# Nanobody design against an MsrB domain-containing protein

How does a binder grip a surface made mostly of loops and rich in glycine, alanine and proline? Such residues offer only backbone groups and small nonpolar patches. That is the problem at this site on an MsrB domain-containing protein from Pentapetalae, and the binder is a nanobody (VHH). All structures and binding effects here are computed, and none has been tested experimentally.

Target sequence, possibly one domain of the protein: MVLSVGHTPPPYDKFYEEGVYSCAGCATPLYKSTAKFNSGCGWPAFFEGLPGAINRHADPDGMRVEITCAACGGHLGHVFKGEGFRTPTDERHCVNSVSLKFTPAN

Starting nanobody: QLQLVESGGGLVQAGGSMRLSCAASGSDSAKVVGWHRQAPGKQRELVAAIVDGLISYDDSVKGRFTISRDNTKNTVYLQMNSLKVEDTAVYYCARYLYGNRLRSYWGQGTQVTVSS

Co-folded model of the target and the binder:
Amino acid sequence: MVLSVGHTPPPYDKFYEEGVYSCAGCATPLYKSTAKFNSGCGWPAFFEGLPGAINRHADPDGMRVEITCAACGGHLGHVFKGEGFRTPTDERHCVNSVSLKFTPAN
Amino acid sequence: QLQLVESGGGLVQAGGSMRLSCAASGSDSAKVVGWHRQAPGKQRELVAAIVDGLISYDDSVKGRFTISRDNTKNTVYLQMNSLKVEDTAVYYCARYLYGNRLRSYWGQGTQVTVSS
């Protein structure tokens, strides 16, 4: 049996609508759209999450730092520091679009 | 411990209106509040939120539902208009205290049933 080949959720990489990104697993708000930026990496990128919303764990190989939802532990992606982006934190939370759901601002 | 109590649910005919309330029984310094719902056989989803003053709604309820907050009563509301059978779910309110460690508080849920 092949894995399902349905349409994937819309990629948020090139998506810049105003609103809130929440954890796909537990619906906890994680990122505001104002923290989203274009990193060029092909995945949605944020320079910060809501305070305390994002946990960090060094990968066993020491090469990357995993980020997870602080409420449920769901995997989000990885965070990178010091890449020289002109953002307030110079951090890049590189987040898989399938880990997020978006609610537009009213 | 912050405790949340939802009220206002029940049975309503399609096209009707209902207002849910979520009262907190403690200090309520949360800057992020939300309403979630879980329909039978579906994953719990965020319906509406206030995130540091930014108000957002799921597309399925935008224009029909309104979230609001009265800090003098420590209460968050969800006004639901033009209700549809698809809005049938258990509705949960949530408060999120962000900081060094995220702490979330949830009510027990209130059933909303929309009949055709």
């Amino acid at each position: 049996m092949v894995l399902s080949v349905g349409h994937t959720p819309p990629p948020y990489d090139k998506f810049y609508e105003e609103g809130v990104y929440s954890c796909a697993g537990c619906a906890t708000p994680l990122y505001k759209s104002t923290a989203k930026f274009n990193s060029g990496c092909g995945w949605p990128a944020f320079f910060e999450g809501l305070p305390g919303a994002i946990n960090r764990h060094a990968d066993p190989d020491g090469m990357r730092v995993e980020i997870t939802c602080a409420a449920c532990g769901g995997h989000l992606g990885h965070v990178f520091k010091g890449e020289g982006f002109r953002t307030p934190t110079d951090e890049r939370h590189c987040v898989n679009s399938v880990s997020l759901k978006f609610t537009p601002a009213n | 411990q912050l405790q949340l109590v939802e009220s206002g649910g029940g049975l309503v005919q399609a096209g009707g209106s209902m207002r849910l309330s979520c009262a907190a029984s403690g200090s309520d310094s949360a800057k992020v509040v939300g309403w979630h719902r879980q329909a039978p056989g579906k994953q719990r989803e965020l319906v509406a939120a206030i995130v540091d003053g930014l108000i957002s709604y799921d597309d399925s309820v935008k224009g029909r539902f309104t979230i609001s907050r009265d800090n003098t009563k420590n209460t968050v509301y969800l006004q639901m208009n033009s209700l549809k059978v698809e809005d049938t779910a258990v509705y949960y309110c949530a408060r999120y205290l962000y900081g060094n460690r995220l702490r979330s508080y949830w009510g027990q849920g209130t059933q909303v049933t929309v009949s055709s």

Numbering is sequential along each chain rather than by an antibody scheme. Each design is made from, and compared with, the running best, initially the starting nanobody.

## 1. S56Y+Y98F

In CDR2, S56 touches and hydrogen-bonds to target T103. In CDR3, Y98 bonds to the target's P29 backbone and lies against L50, P51 and A53. S56Y+Y98F is evaluated for binding, and the prediction is strongly unfavorable.

No reliable complex emerges, and both mutations are dropped. Crowding at position 56 or loss of the Y98 hydroxyl could be responsible.

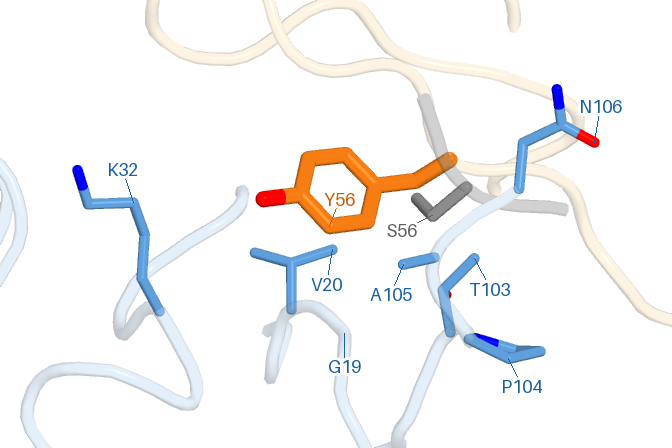
S56Y, with the old side chain gray, the new one orange and target residues including V20, T103 and P104 blue. In every panel, a dashed line is a polar contact in that particular model; the discussion ignores those that don't recur across predictions.

## 2. V32I+V51L

V32 in CDR1 touches target P29, while V51 in CDR2 meets target V20, K32 and L50. The pair is worth a look, because it is predicted to impair binding severely.

The nanobody cannot be placed with confidence, and the running best stands. Enlarging both side chains may spoil the fit, but neither can be blamed individually.

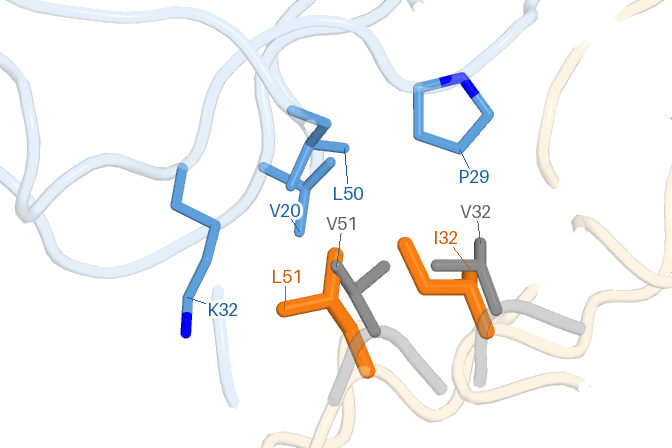
V32I+V51L beside target V20, P29, K32 and L50.

## 3. D52W+D58Y

Both CDR2 aspartates are peripheral: D52 grazes target K32 and L50, and D58 grazes target T103. After D52W+D58Y, predicted binding deteriorates, so the pair is dropped.

W52 rests on target L50 and P51, while Y58 stays marginal. The added packing does not explain the loss, though removing a negative charge near target K32 may matter.

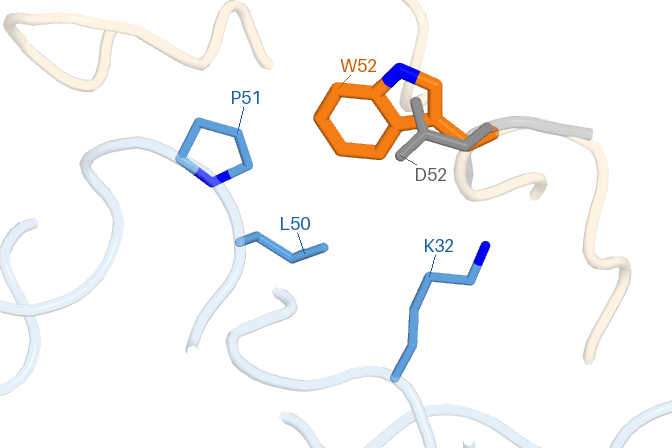
D52W with target K32, L50 and P51.

## 4. Y96D+Y98M

In CDR3, Y96 covers target T28 and P29, and Y98 bridges the target's P29 backbone and the patch around L50. Upon Y96D+Y98M, the complex is expected to form far less readily.

The model gives no dependable arrangement, and neither mutation is kept. Removing both rings and putting a charge beside a proline probably undermines nonpolar packing.

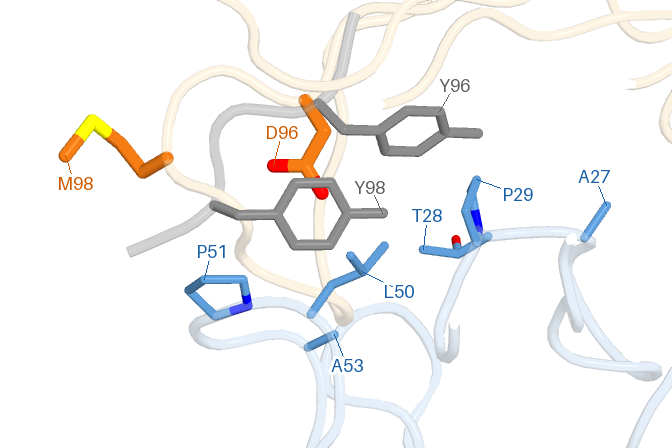
Y96D+Y98M laid onto the earlier design's pose, near target T28, P29, L50 and P51.

## 5. V51L+S56V

Binder V51 contacts target V20, K32 and L50, and binder S56 hydrogen-bonds to target T103. When V51L+S56V is introduced, the modelled complex is tighter, making this the running best.

L51 keeps only target V20, while V56 sits against target V20, T103 and P104. Framework L46 gains target T103, and binder V32 leaves target P29. Since V51L also appears in design 2, its effect may depend on context, or the gain may come from valine filling a nonpolar patch.

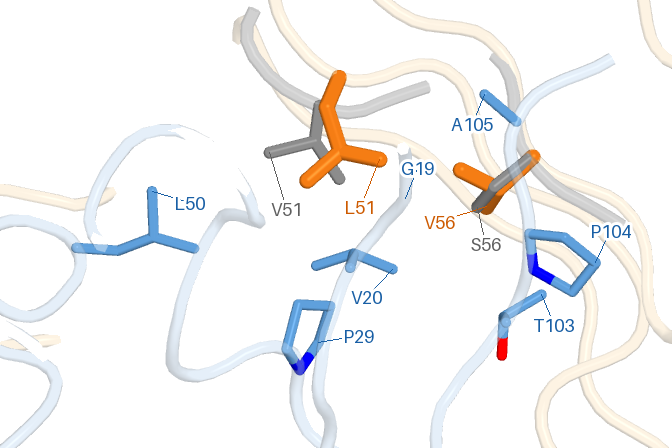
V51L+S56V among target V20, L50, T103 and P104.

## 6. Y57T

Y57 in CDR2 makes a backbone hydrogen bond with target P104 and leans on target N106. Y57T is assessed for binding, and the computed call is favorable, so it joins the running best.

T57 keeps that bond and hydrogen-bonds to N106 through both backbone and side chain. Binder I55 and D59 gain packing on target N106 and P104, respectively. A short hydroxyl side chain apparently suits the polar asparagine better than a ring does.

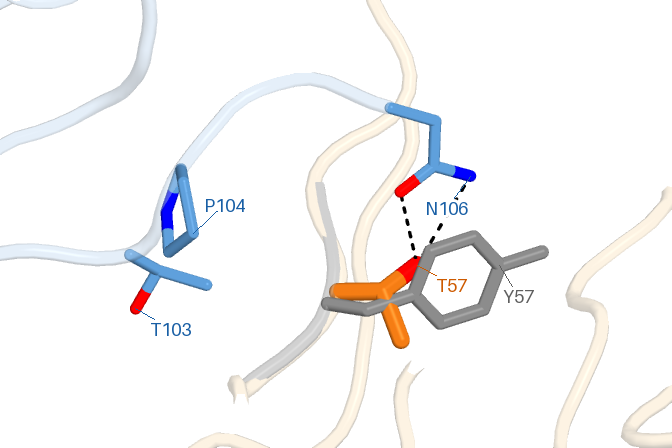
Y57T with target T103, P104 and N106.

## 7. D28S+T57Y

D28 in CDR1 has no lasting target contact, whereas binder T57 bonds to target P104 and N106. The pair merits attention because it impairs predicted binding, and it is not kept.

S28 remains unengaged, and Y57 loses the hydrogen bonds to N106. Framework D59 and K62 also release target P104 and A105. The reversion at position 57 is the likelier cause.

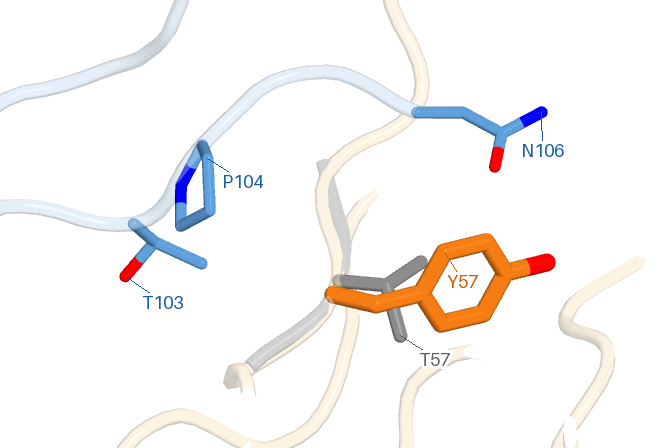
T57Y beside target T103, P104 and N106.

## 8. G53D+Y96F

G53 in CDR2 makes no persistent contact, and binder Y96 rests on target T28 and P29. Predicted binding improves after G53D+Y96F, and both are carried forward.

F96 keeps the same partners, and D53 just brushes target K32. Framework H36 gains a hydrogen bond to the target's A27 backbone, while binder L102 leaves target A71. Attraction to the lysine or a better-seated ring could contribute, but this design cannot separate them.

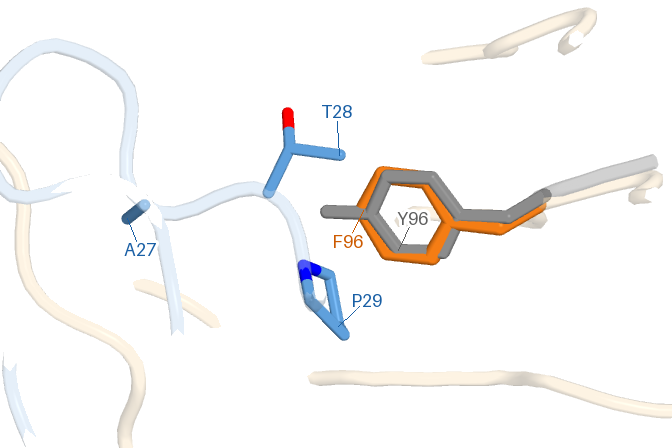
Y96F with target A27, T28 and P29.

## 9. L51Y+F96T

Binder L51 touches target V20, and binder F96 covers target T28 and P29. Upon L51Y+F96T, the complex is predicted to form much less readily, so the running best stands.

No trustworthy binding geometry is found. Tyrosine may be too bulky at position 51, threonine too small at 96, or both.

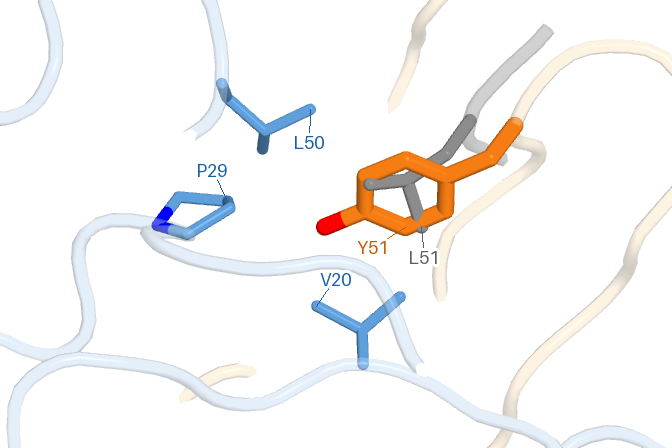
L51Y near target V20, P29 and L50.

## 10. T57S

Binder T57 hydrogen-bonds to target P104 and N106. When T57S is introduced, the modelled complex is essentially no different in strength, and threonine stays.

Serine preserves these bonds, although binder I55 and D59 lose their packing on N106 and P104. This suggests that the hydroxyl matters more than threonine's methyl group.

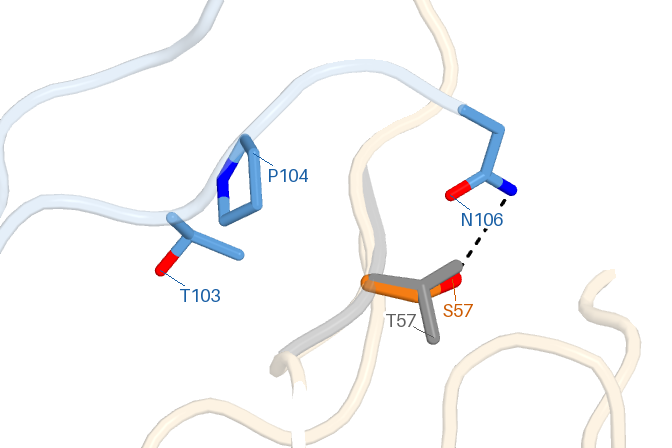
T57S with target T103, P104 and N106.

## 11. V56I+T57Y

Binder V56 nestles among target G19, V20, T103, P104 and A105, while binder T57 bonds to P104 and N106. The pair is evaluated, and the predicted effect on binding is strongly unfavorable. Both are dropped.

I56 and binder L54 lose target G19 and A105, and Y57 lacks even the backbone bond to P104. The loss exceeds that in design 7, hinting that isoleucine's extra carbon displaces this stretch of CDR2.

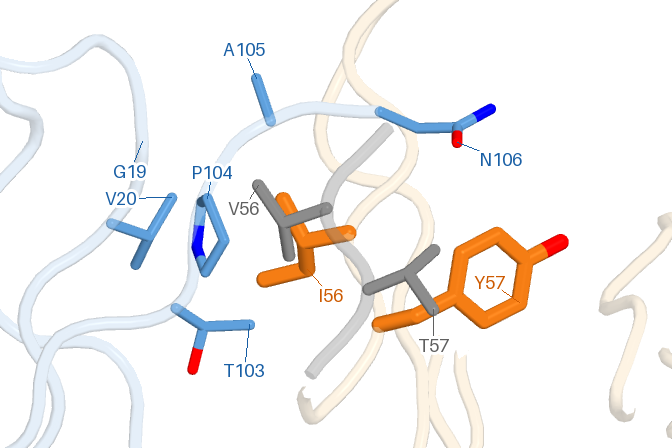
V56I+T57Y among target G19, V20, P104, A105 and N106.

## 12. F96Y+N100T

In CDR3, F96 lies on target T28 and P29, and N100 skims target G52. The pair is worth examining because it hardly moves predicted binding. The running best is unchanged.

Both new residues keep the old contacts. Either ring seems acceptable at position 96, which suggests, without proving it, that G53D contributes to the gain in design 8.

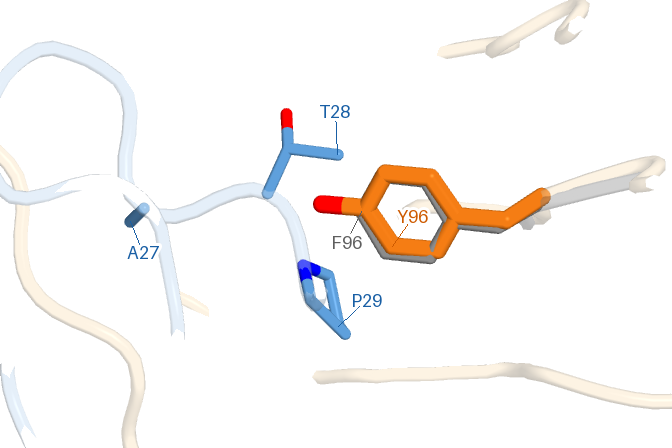
F96Y beside target A27, T28 and P29.

## 13. L51V+T57Y

Binder L51 contacts target V20, and binder T57 bonds to target P104 and N106. After this double reversion, computed binding deteriorates, and neither mutation is kept.

V51 regains target K32, but Y57 holds only the P104 backbone bond, and binder I55, D59 and K62 lose contacts. As in design 7, a looser hold on the target's C-terminal end is the likely cause.

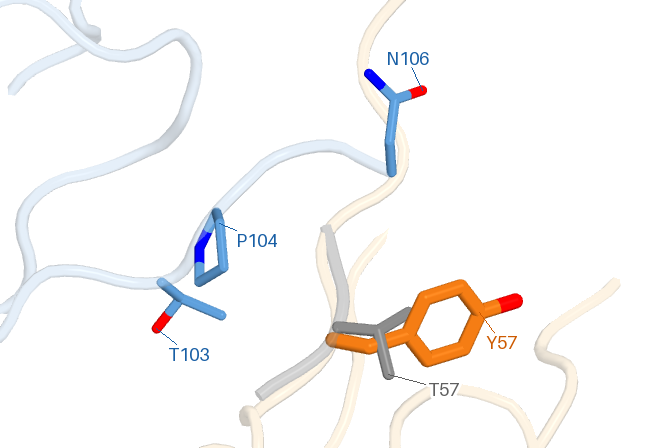
T57Y near target T103, P104 and N106.

## 14. I55Y

I55 in CDR2 touches target N106 and pairs with its backbone. Upon I55Y, the complex is expected to form about as readily, and isoleucine stays.

Y55 retains both interactions, while binder L102 gains target A71 and binder L54 loses target A105. Position 55 probably works mainly through its backbone.

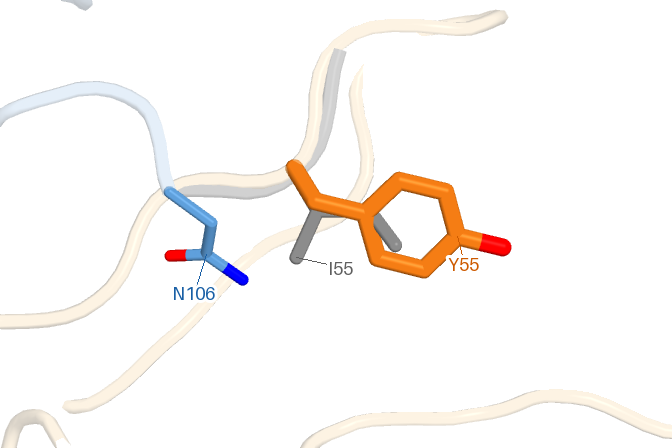
I55Y with target N106.

## 15. T57F+Y98L

Binder T57 bonds to target P104 and N106. Binder Y98 bonds to the target's P29 backbone and contacts P29, L50, P51 and A53. When T57F+Y98L is introduced, the predicted complex is weaker, and the pair is dropped.

F57 touches N106 without hydrogen-bonding to it, and L98 reaches only L50 and P51. Each mutation removes a bonding hydroxyl, so either could account for the loss.

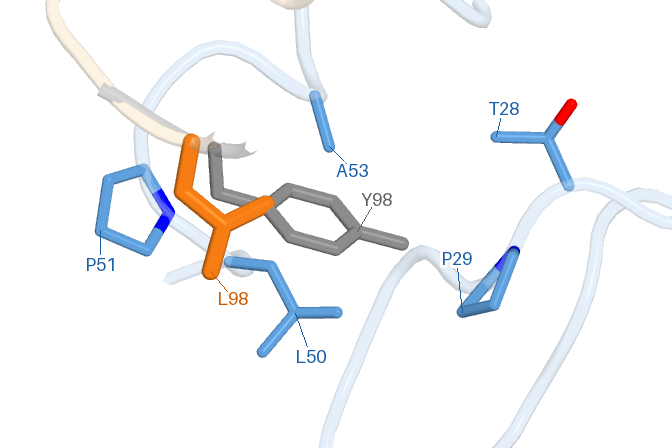
Y98L among target P29, L50, P51 and A53.

## 16. T57Q+F96T

Binder T57 holds target P104 and N106, and binder F96 covers target T28 and P29. T57Q+F96T is assessed for binding, and the computed verdict is strongly unfavorable. The running best stands.

Q57 keeps the P104 bond but merely rests against N106, and T96 has no stable contact. Glutamine seems too long to reproduce threonine's bonds, and losing the ring probably compounds the damage.

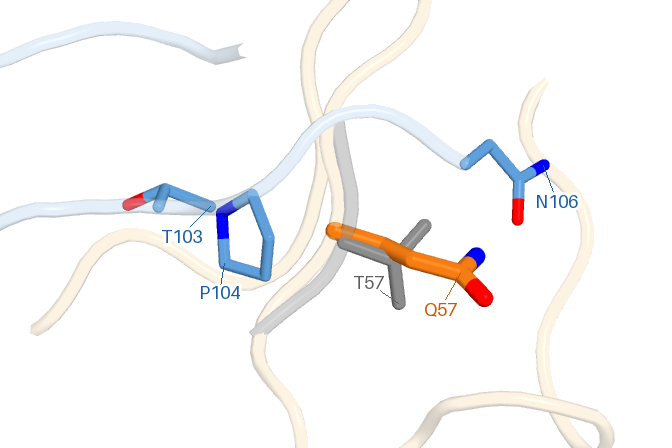
T57Q with target T103, P104 and N106.

## What the target wants from a binder

The overall best is design 8, carrying V51L+G53D+S56V+Y57T+Y96F. It is predicted to bind far better than the start, with a confidently modelled interface.

Final sequence: QLQLVESGGGLVQAGGSMRLSCAASGSDSAKVVGWHRQAPGKQRELVAAILDDLIVTDDSVKGRFTISRDNTKNTVYLQMNSLKVEDTAVYYCARFLYGNRLRSYWGQGTQVTVSS

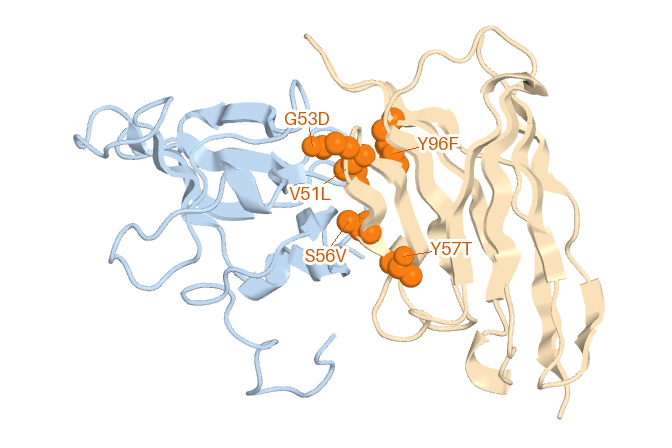
The final complex, with the target pale blue, the binder pale orange and side chains that differ from the start as orange spheres.

The predictions favor a CDR2 fitted closely along the target's C-terminal end. This means compact, nonpolar valine at position 56 and a short hydroxyl side chain, threonine or serine, at 57 to bond with target N106. Leucines at 51 and 54 cover target E18 to V20, position 55 accepts isoleucine or tyrosine, and aspartate at 53 may help near target K32.

In CDR3, they favor phenylalanine or tyrosine at 96 over target T28 and P29, and tyrosine at 98 linking the P29 backbone to target L50, P51 and A53.

The changes to avoid, all inferred from paired mutations, are extra bulk at binder position 56, long or aromatic side chains at 57, and replacement of the ring at 96 or the tyrosine at 98.